Student: What is the target, and where is its site?

Tutor: It is SpoIIID, a transcriptional regulator of bacterial sporulation. The site is a mostly helical surface mixing hydrophobic and charged side chains. All the structures and outcomes here are model predictions, untested by experiment.

Student: The target sequence is: MKGYIEERAIELAGFIIENNATVRAAAKKFGISKSTVHKDVTERLAKINTVLAEETKKVLEKNKAERHIRGGMATKAKYKQRSEAMLKKKRENDKYKHG

The starting antibody Fv, numbered sequentially along each chain, is: VH: EVQLVQSGAEVKKPGASVKVSCKASGYTFTDYYMHWVRQAPGQGLEWIGGIDLEDGGTKYRRKFQGRVTMTADTSTSTVYMELSSLRSEDTAVYYCTRVLFKFSKSPLGYWGQGTLVTVSS VL: DVQVTQSPSSLSASVGDRVTITCRSSQSLVRPSGTNGLSWYLHKPGKAPQLLIYGALIRASGVPDRFSGSGSGTDFTLTISSLQPEDFATYYCLQSLEYPNTFGQGTKVEIK

Predicted complex (target, then binder):
């Protein structure tokens, strides 16, 4: 279904951009494979909305580059600690009250 | 096709409460946050708050805290906003609006038609 | 709270004119992803608001390409390259980086 696939690509891109998400995180959220996410937000999205595709690509390349910064155990531990602090702040900012 | 259909206009006296409904269709109701925005006569748009339809969690603008309650009925795909202790300055058009993406701080992508609430003595 | 201020508050223009509206935020709207939590809406009396631009730059589905957004950080611009009769409306920017979400005060675009 052409219309469904286009809508999915837009939704995936929005999720990635708004949440600074990885392909793995988007795949989990949407219940689809990582390869499907990647194809949607690269190949398919570029045919639908070029600006959205470019902004999404920037987020994905940033996430990929950050993973390549990994080095020795100390550097990895330090980088992970910063990432966990950022996620904690994001969760606190996004949290809703029940009731 | 995403649709948000709101309940009809209301006339209330100061001190009363109003409950506005917003029936959603054309998507998976619990996947997206719903927000409420109002516009008083001659004024701009004002964000009231939002509800996470997955777990019922809410966030309200501080000026409405204690007077507003947002709830949902997943069996009817309907969100409600109740505003109590009404004042004349609460006269406004109230909109339900669904986030564009599956994220609470997403742009507001889809809007109901609006519900006029008039508070007069 | 994050404050957003639009300029101008109103303007008069003719069909075919280029229209530029600015939105200035009291703090940076850059998300951790590098995109901006800034969107633009069109609003006509008696109708629901309509999303035009999100992420400061991205045109929403179905929005004509005469609408464009630019800027990053604290300064943003909505441009209408050639104003059409249906574009006479009030325009709002919205920051959605931090709660409470806050709208600009609006810019009314009127027929000259």
């Amino acid at each position: 279904m052409k219309g469904y696939i286009e809508e999915r690509a837009i939704e995936l891109a929005g999720f990635i951009i708004e949440n600074n998400a990885t392909v793995r995180a988007a795949a989990k959220k949407f219940g689809i494979s990582k390869s499907t996410v990647h194809k949607d937000v690269t190949e398919r999205l570029a045919k639908i909305n070029t600006v959205l595709a470019e902004e999404t690509k920037k987020v994905l390349e940033k996430n990929k580059a950050e993973r390549h910064i990994r080095g020795g155990m100390a550097t990895k531990a330090k980088y992970k600690q910063r990432s966990e602090a950022m996620l904690k702040k994001k969760r606190e900012n996004d949290k809703y009250k029940h009731g | 096709e995403v649709q948000l259909v709101q309940s009809g206009a209301e006339v209330k006296k100061p001190g009363a409460s109003v409950k506005v409904s917003c029936k959603a269709s054309g998507y998976t109701f619990t996947d997206y946050y719903m927000h409420w925005v109002r516009q008083a006569p001659g004024q701009g748009l004002e964000w009231i708050g939002g509800i996470d339809l997955e777990d019922g969690g809410t966030k309200y603008r501080r000026k409405f805290q204690g007077r507003v309650t947002m709830t949902a009925d997943t069996s009817t795909s309907t969100v409600y906003m109740e505003l109590s202790s009404l004042r004349s300055e609460d006269t406004a058009v109230y909109y339900c609006t669904r986030v564009l993406f599956k994220f609470s701080k997403s742009p507001l992508g889809y809007w109901g038609q609006g519900t006029l609430v008039t508070v007069s003595s | 709270d994050v404050q957003v201020t639009q300029s101008p508050s109103s303007l008069s223009a003719s069909v075919g004119d280029r229209v530029t509206i600015t939105c200035r935020s009291s703090q940076s709207l850059v998300r951790p992803s590098g995109t901006n939590g800034l969107s633009w809406y069109l609003h006509k009396p008696g109708k629901a608001p309509q999303l035009l631009i999100y992420g400061a730059l991205i045109r929403a589905s179905g929005v004509p390409d005469r609408f464009s957004g630019s800027g990053s950080g604290t300064d943003f611009t909505l441009t209408i390259s050639s104003l059409q009769p249906e574009d006479f409306a009030t325009y709002y920017c919205l920051q959605s980086l931090e709660y409470p979400n806050t709208f600009g005060q609006g810019t009314k675009v009127e027929i000259k």

What does VL Ser33Tyr, in CDR-L1, do?

Tutor: Predicted binding is weaker. Neither the start nor this mutant can be placed reliably on the target, so contacts cannot explain why. The start remains the running best.

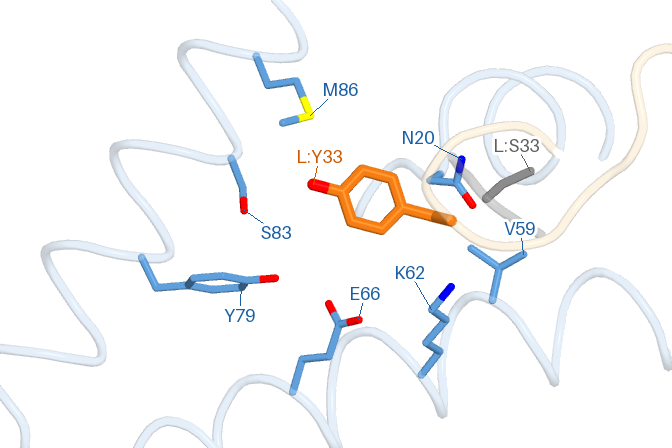
VL Ser33Tyr, old side chain gray and new orange, with target residues including Asn20, Val59 and Lys62 in blue. Here and below, any dashes link polar atoms that lie close in one sampled model; the text goes by what most predictions agree on, which may be fewer bonds.

Student: And VH Ser104Met, in CDR-H3?

Tutor: It is predicted to be harmless, but brings no gain and is not kept. The pose stays uncertain with the longer, hydrophobic side chain.

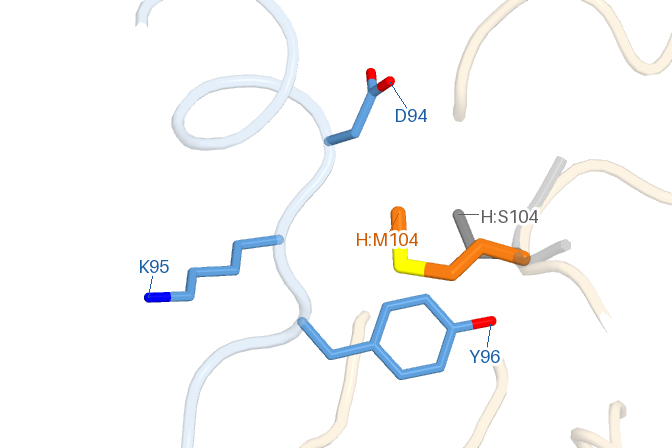
VH Ser104Met with target Asp94, Lys95 and Tyr96.

Student: What about its neighbour, VH Phe103Asp?

Tutor: Predicted affinity falls. A small acid replaces an aromatic ring, but there is no trustworthy pose to interpret.

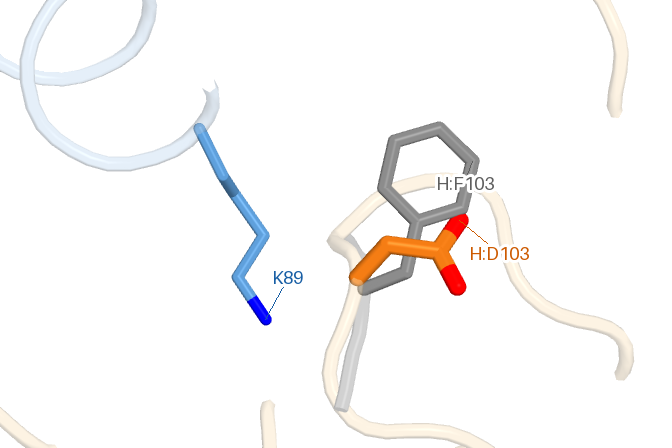
VH Phe103Asp with target Lys89, the old binder laid onto the new pose.

Student: How does VL Thr35Gln fare in CDR-L1?

Tutor: It is inferior by the score. Glutamine is longer and lacks the hydroxyl, though with the placement unresolved, the cause is unclear.

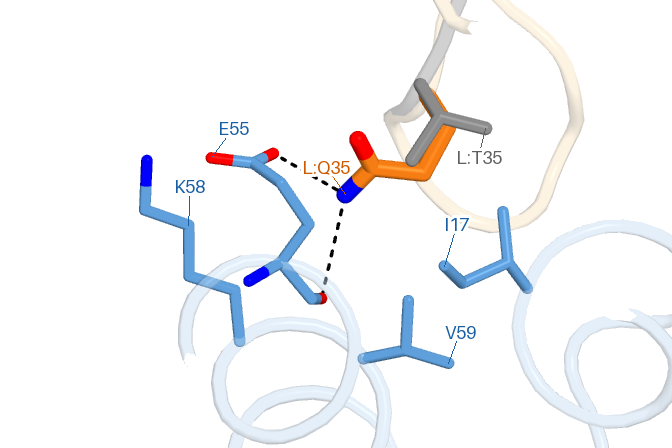
VL Thr35Gln with target Ile17, Glu55, Lys58 and Val59.

Student: What happens with VH Phe103Ile?

Tutor: This mutant is predicted to bind more tightly and becomes the running best. A credible pose emerges, with Ile103 against target Phe15, Glu18 and Asn19. A hydrophobic side chain plausibly suits Phe15, but that does not explain why isoleucine beats phenylalanine here.

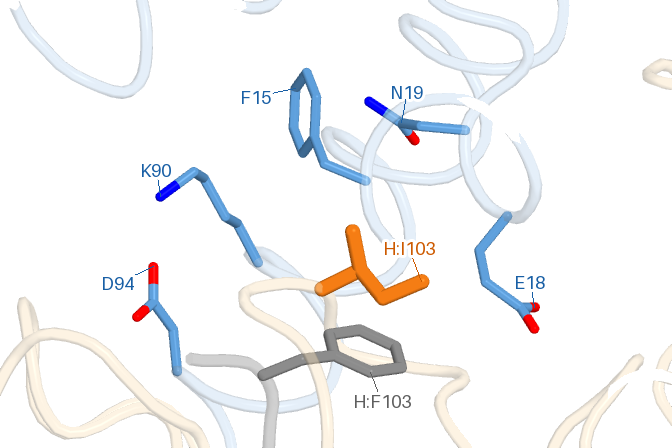
VH Phe103Ile with target residues including Phe15, Glu18 and Asn19.

Student: And VL Ser33Tyr on this new background?

Tutor: Predicted binding is far weaker. Ser33 hydrogen-bonds to the backbone of target Ile17 and nestles against Ile17, Asn20 and Val59; with tyrosine, the pose becomes uncertain again. The ring is probably too large for that spot.

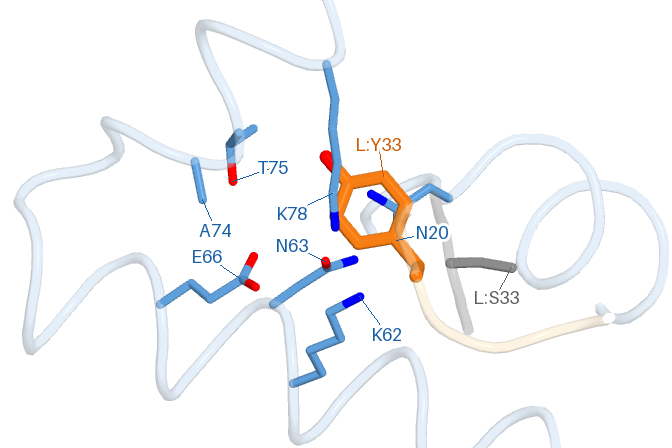
VL Ser33Tyr laid onto the earlier design's pose, with target residues including Asn20, Lys62 and Asn63.

Student: What does VH Pro107His do in CDR-H3?

Tutor: Predicted affinity rises, and the mutation joins Ile103 in the running best. Proline only grazes target Glu18, whereas histidine hydrogen-bonds to it. The pose shifts: VH Phe101 and Lys102 now meet target Glu11, Lys102 adding a hydrogen bond from its backbone, while VH Ile103 leaves Glu18. The gain may come from histidine's bond, from freeing the loop of proline's constraint, or both.

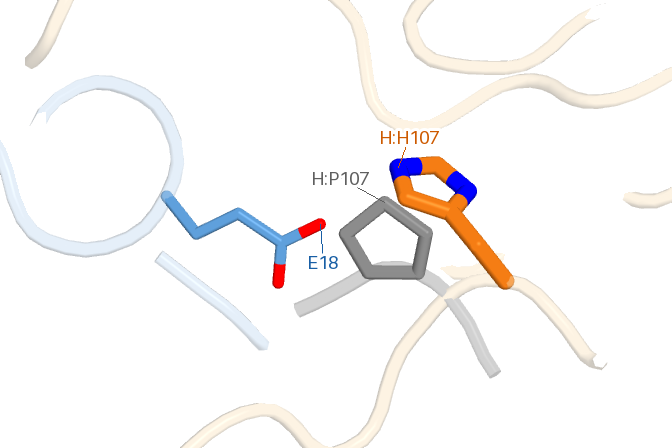
VH Pro107His with target Glu18.

Student: How about VH Lys59Ile, in CDR-H2?

Tutor: It is predicted to be harmful. Neither side chain stays in touch with the target, yet the pose moves and VL Arg31 loses its salt bridge to target Glu18, suggesting an indirect cost.

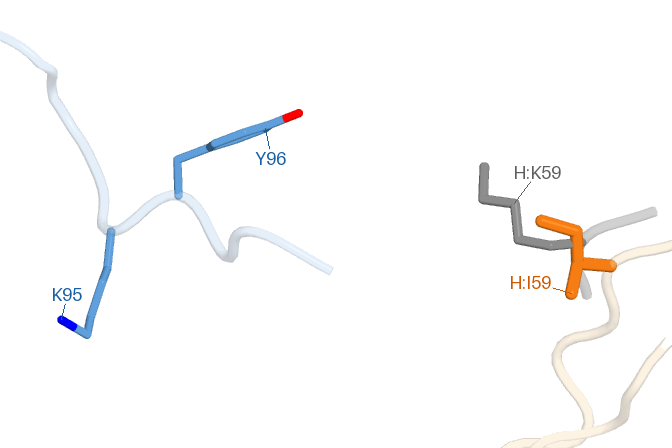
VH Lys59Ile with target Lys95 and Tyr96.

Student: And VL Arg31Asp, in CDR-L1?

Tutor: Predicted affinity falls sharply. Arginine pairs with target Glu18, while the aspartate mutant has no dependable pose. Reversing the charge likely turns attraction into repulsion.

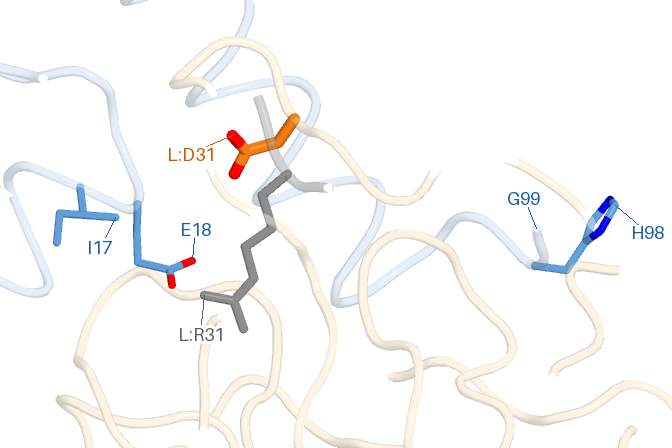
VL Arg31Asp with target Ile17, Glu18, His98 and Gly99.

Student: What about VH Ile103Phe, restoring the original residue?

Tutor: It is superior by the score and becomes the running best, with His107 retained. Isoleucine by now touches target Phe15 and Lys29. Phenylalanine keeps both, reaches Phe30 and hydrogen-bonds through its backbone to Asn19, while VL Pro32 gains contact with target Asn20. The ring seems to suit this aromatic patch once His107 is present, so the earlier preference for isoleucine depends on context.

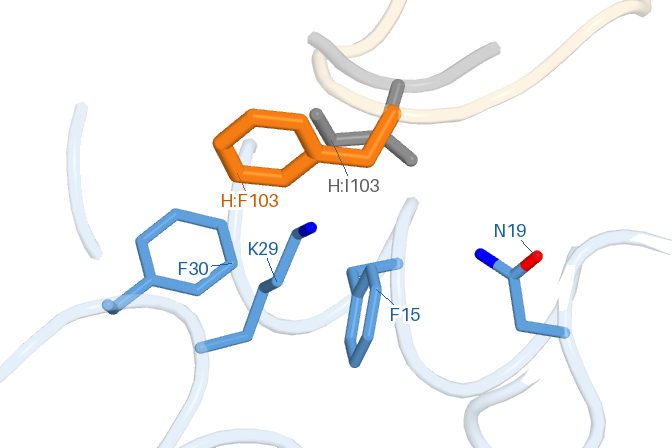
VH Ile103Phe with target Phe15, Asn19, Lys29 and Phe30.

Student: What comes of VL Ser33Asn?

Tutor: Predicted binding is about the same, so serine stays. Asparagine preserves the bond to target Ile17's backbone and the contact with Val59, though it and VL Pro32 lose touch with target Asn20. A modest polar side chain apparently fits where tyrosine does not.

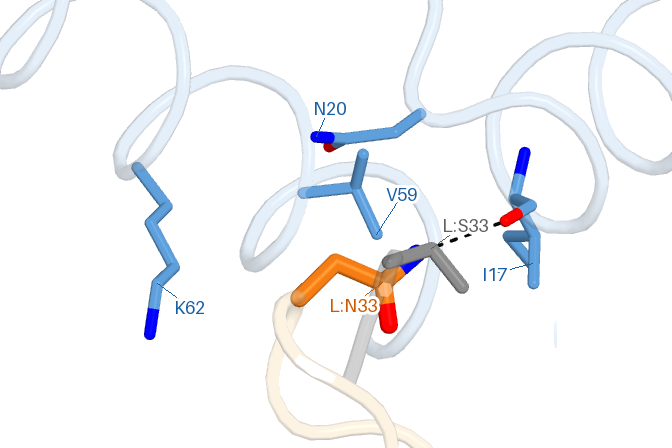
VL Ser33Asn with target Ile17, Asn20, Val59 and Lys62.

Student: And VH Ser106Thr, in CDR-H3?

Tutor: It is predicted to be harmless, and is not carried forward. Both residues hydrogen-bond to target Glu18, so the shared hydroxyl is probably what counts.

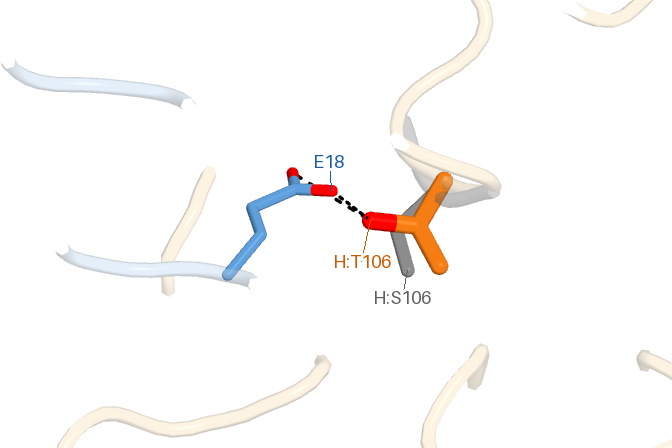
VH Ser106Thr with target Glu18.

Student: How does VL Thr35Lys do?

Tutor: The mutant is predicted to bind much more weakly. Threonine rests on target Ile17 and hydrogen-bonds to its backbone. Lysine still touches Ile17, reaches Val59 and forms a salt bridge with Glu55, but loses the backbone bond and approaches target Lys58. That loss and the like charges seem to outweigh the new pairing.

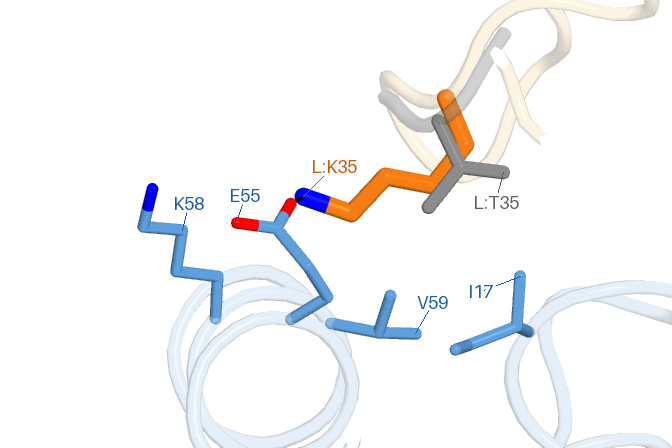
VL Thr35Lys with target Ile17, Glu55, Lys58 and Val59.

Student: What about VH Ser104Glu?

Tutor: It is far inferior by the score. Both residues lie against target Glu18, but glutamate puts one negative charge beside another, the likely cause. New contacts from VL Leu97 and Glu98 to target His98 and Lys97, respectively, do not compensate.

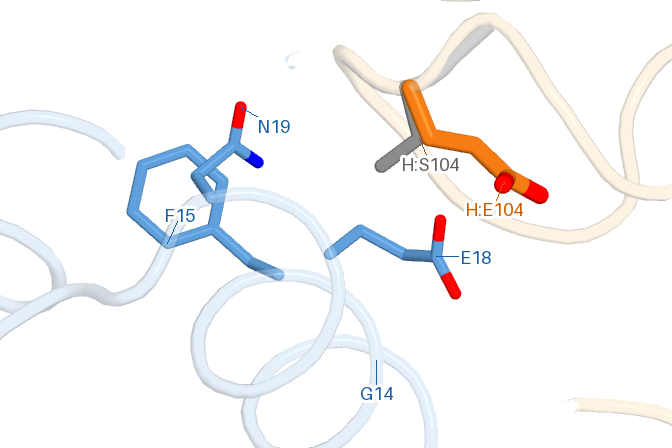
VH Ser104Glu with target Gly14, Phe15, Glu18 and Asn19.

Student: And VL Glu98Gln, in CDR-L3?

Tutor: Predicted affinity is essentially unchanged, and the running best stands. Neither residue makes a lasting contact with the target, so this charge appears to matter little.

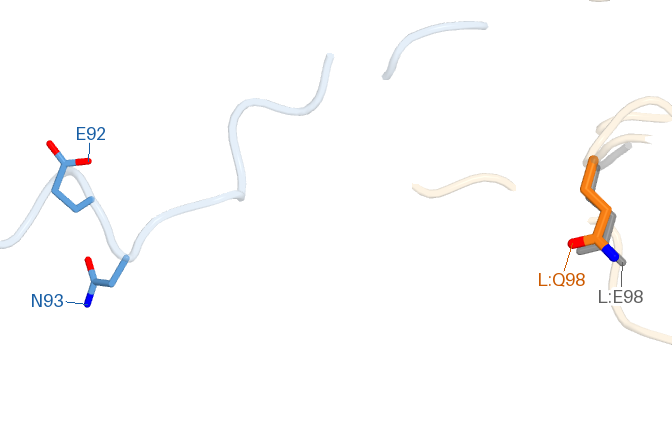
VL Glu98Gln with target Glu92 and Asn93.

Student: What does VL Pro32Asn do in CDR-L1?

Tutor: The two are about level by the score, so proline stays. Each leans on target Asn20 and hydrogen-bonds to target Lys62 through its own backbone, which may explain the tolerance.

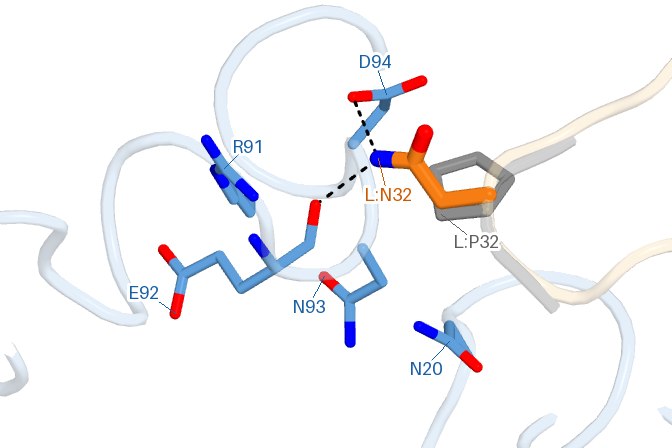
VL Pro32Asn with target residues including Asn20, Arg91 and Glu92.

Student: How about VL Tyr54Lys, in the framework?

Tutor: It is predicted to be very harmful. Either residue merely brushes target Leu52, but the mutant loses the contacts of VH Ser104 and His107 with target Glu18, and the bond from VL Arg59's backbone to target Asn49. Tyrosine may brace the binding loops.

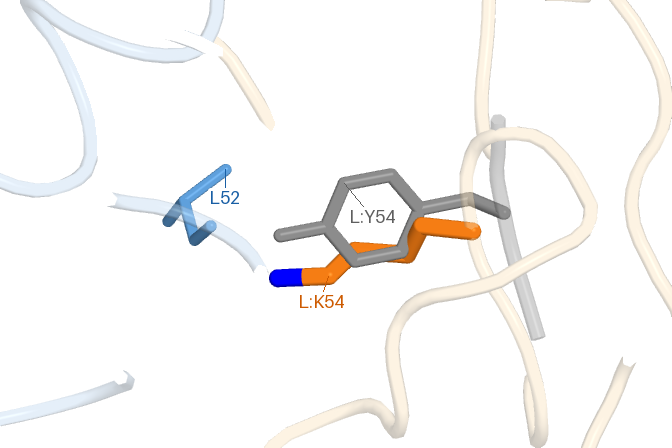
VL Tyr54Lys with target Leu52.

Student: And VL Ile58Tyr, in CDR-L2?

Tutor: Predicted binding is much weaker. Isoleucine sits against target Leu52 and Glu55; tyrosine trades Leu52 for Val51 and hydrogen-bonds to Glu55. The pose shifts, breaking the bonds from VH His107 to target Glu18 and VL Arg59 to target Asn49. VH Glu54 gains a salt bridge to target Lys29, and the VH Lys105 and Ser106 backbones bond to Glu18, but the bulky ring seems to displace a better arrangement.

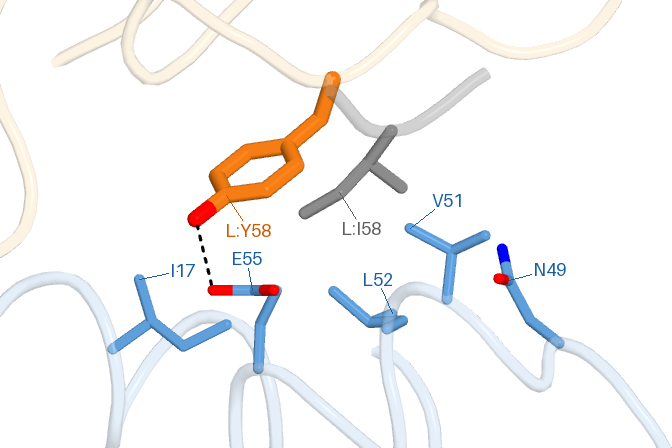
VL Ile58Tyr with target Ile17, Asn49, Val51, Leu52 and Glu55.

Student: Which design is best overall?

Tutor: It is this one: VH: EVQLVQSGAEVKKPGASVKVSCKASGYTFTDYYMHWVRQAPGQGLEWIGGIDLEDGGTKYRRKFQGRVTMTADTSTSTVYMELSSLRSEDTAVYYCTRVLFKFSKSHLGYWGQGTLVTVSS VL: DVQVTQSPSSLSASVGDRVTITCRSSQSLVRPSGTNGLSWYLHKPGKAPQLLIYGALIRASGVPDRFSGSGSGTDFTLTISSLQPEDFATYYCLQSLEYPNTFGQGTKVEIK

Since VH position 103 returns to phenylalanine, it differs from the start only by VH Pro107His. It is predicted to bind far more tightly than the start, with moderate confidence in the modelled interface.

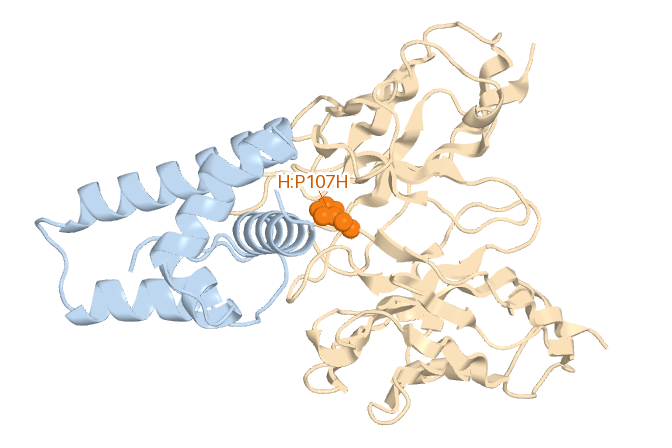
The final complex, target pale blue and binder pale orange, with the side chain changed by VH Pro107His as orange spheres.

Student: So what does this target want from a binder?

Tutor: The predictions favor surrounding target Glu18 with hydrogen-bond donors and positive charge: histidine at VH 107, serine or threonine at VH 106 and arginine at VL 31, with an uncharged residue such as serine at VH 104. Alongside His107, they favor VH Phe103 against target Phe15, Lys29 and Phe30, while VH Tyr32, Phe101 and Lys102 engage target Glu11.

Target Ile17's backbone appears best served by compact polar residues: serine or asparagine at VL 33 and threonine at VL 35. Hydrophobic VL Ile58 suits target Leu52, and VL Tyr54 is worth keeping despite its slight contact.

The predictions argue against acids near target Glu18, tyrosine at VL 33 or 58, and lysine at VL 35 or 54. Even a new salt bridge can be a poor trade when it costs existing hydrogen bonds.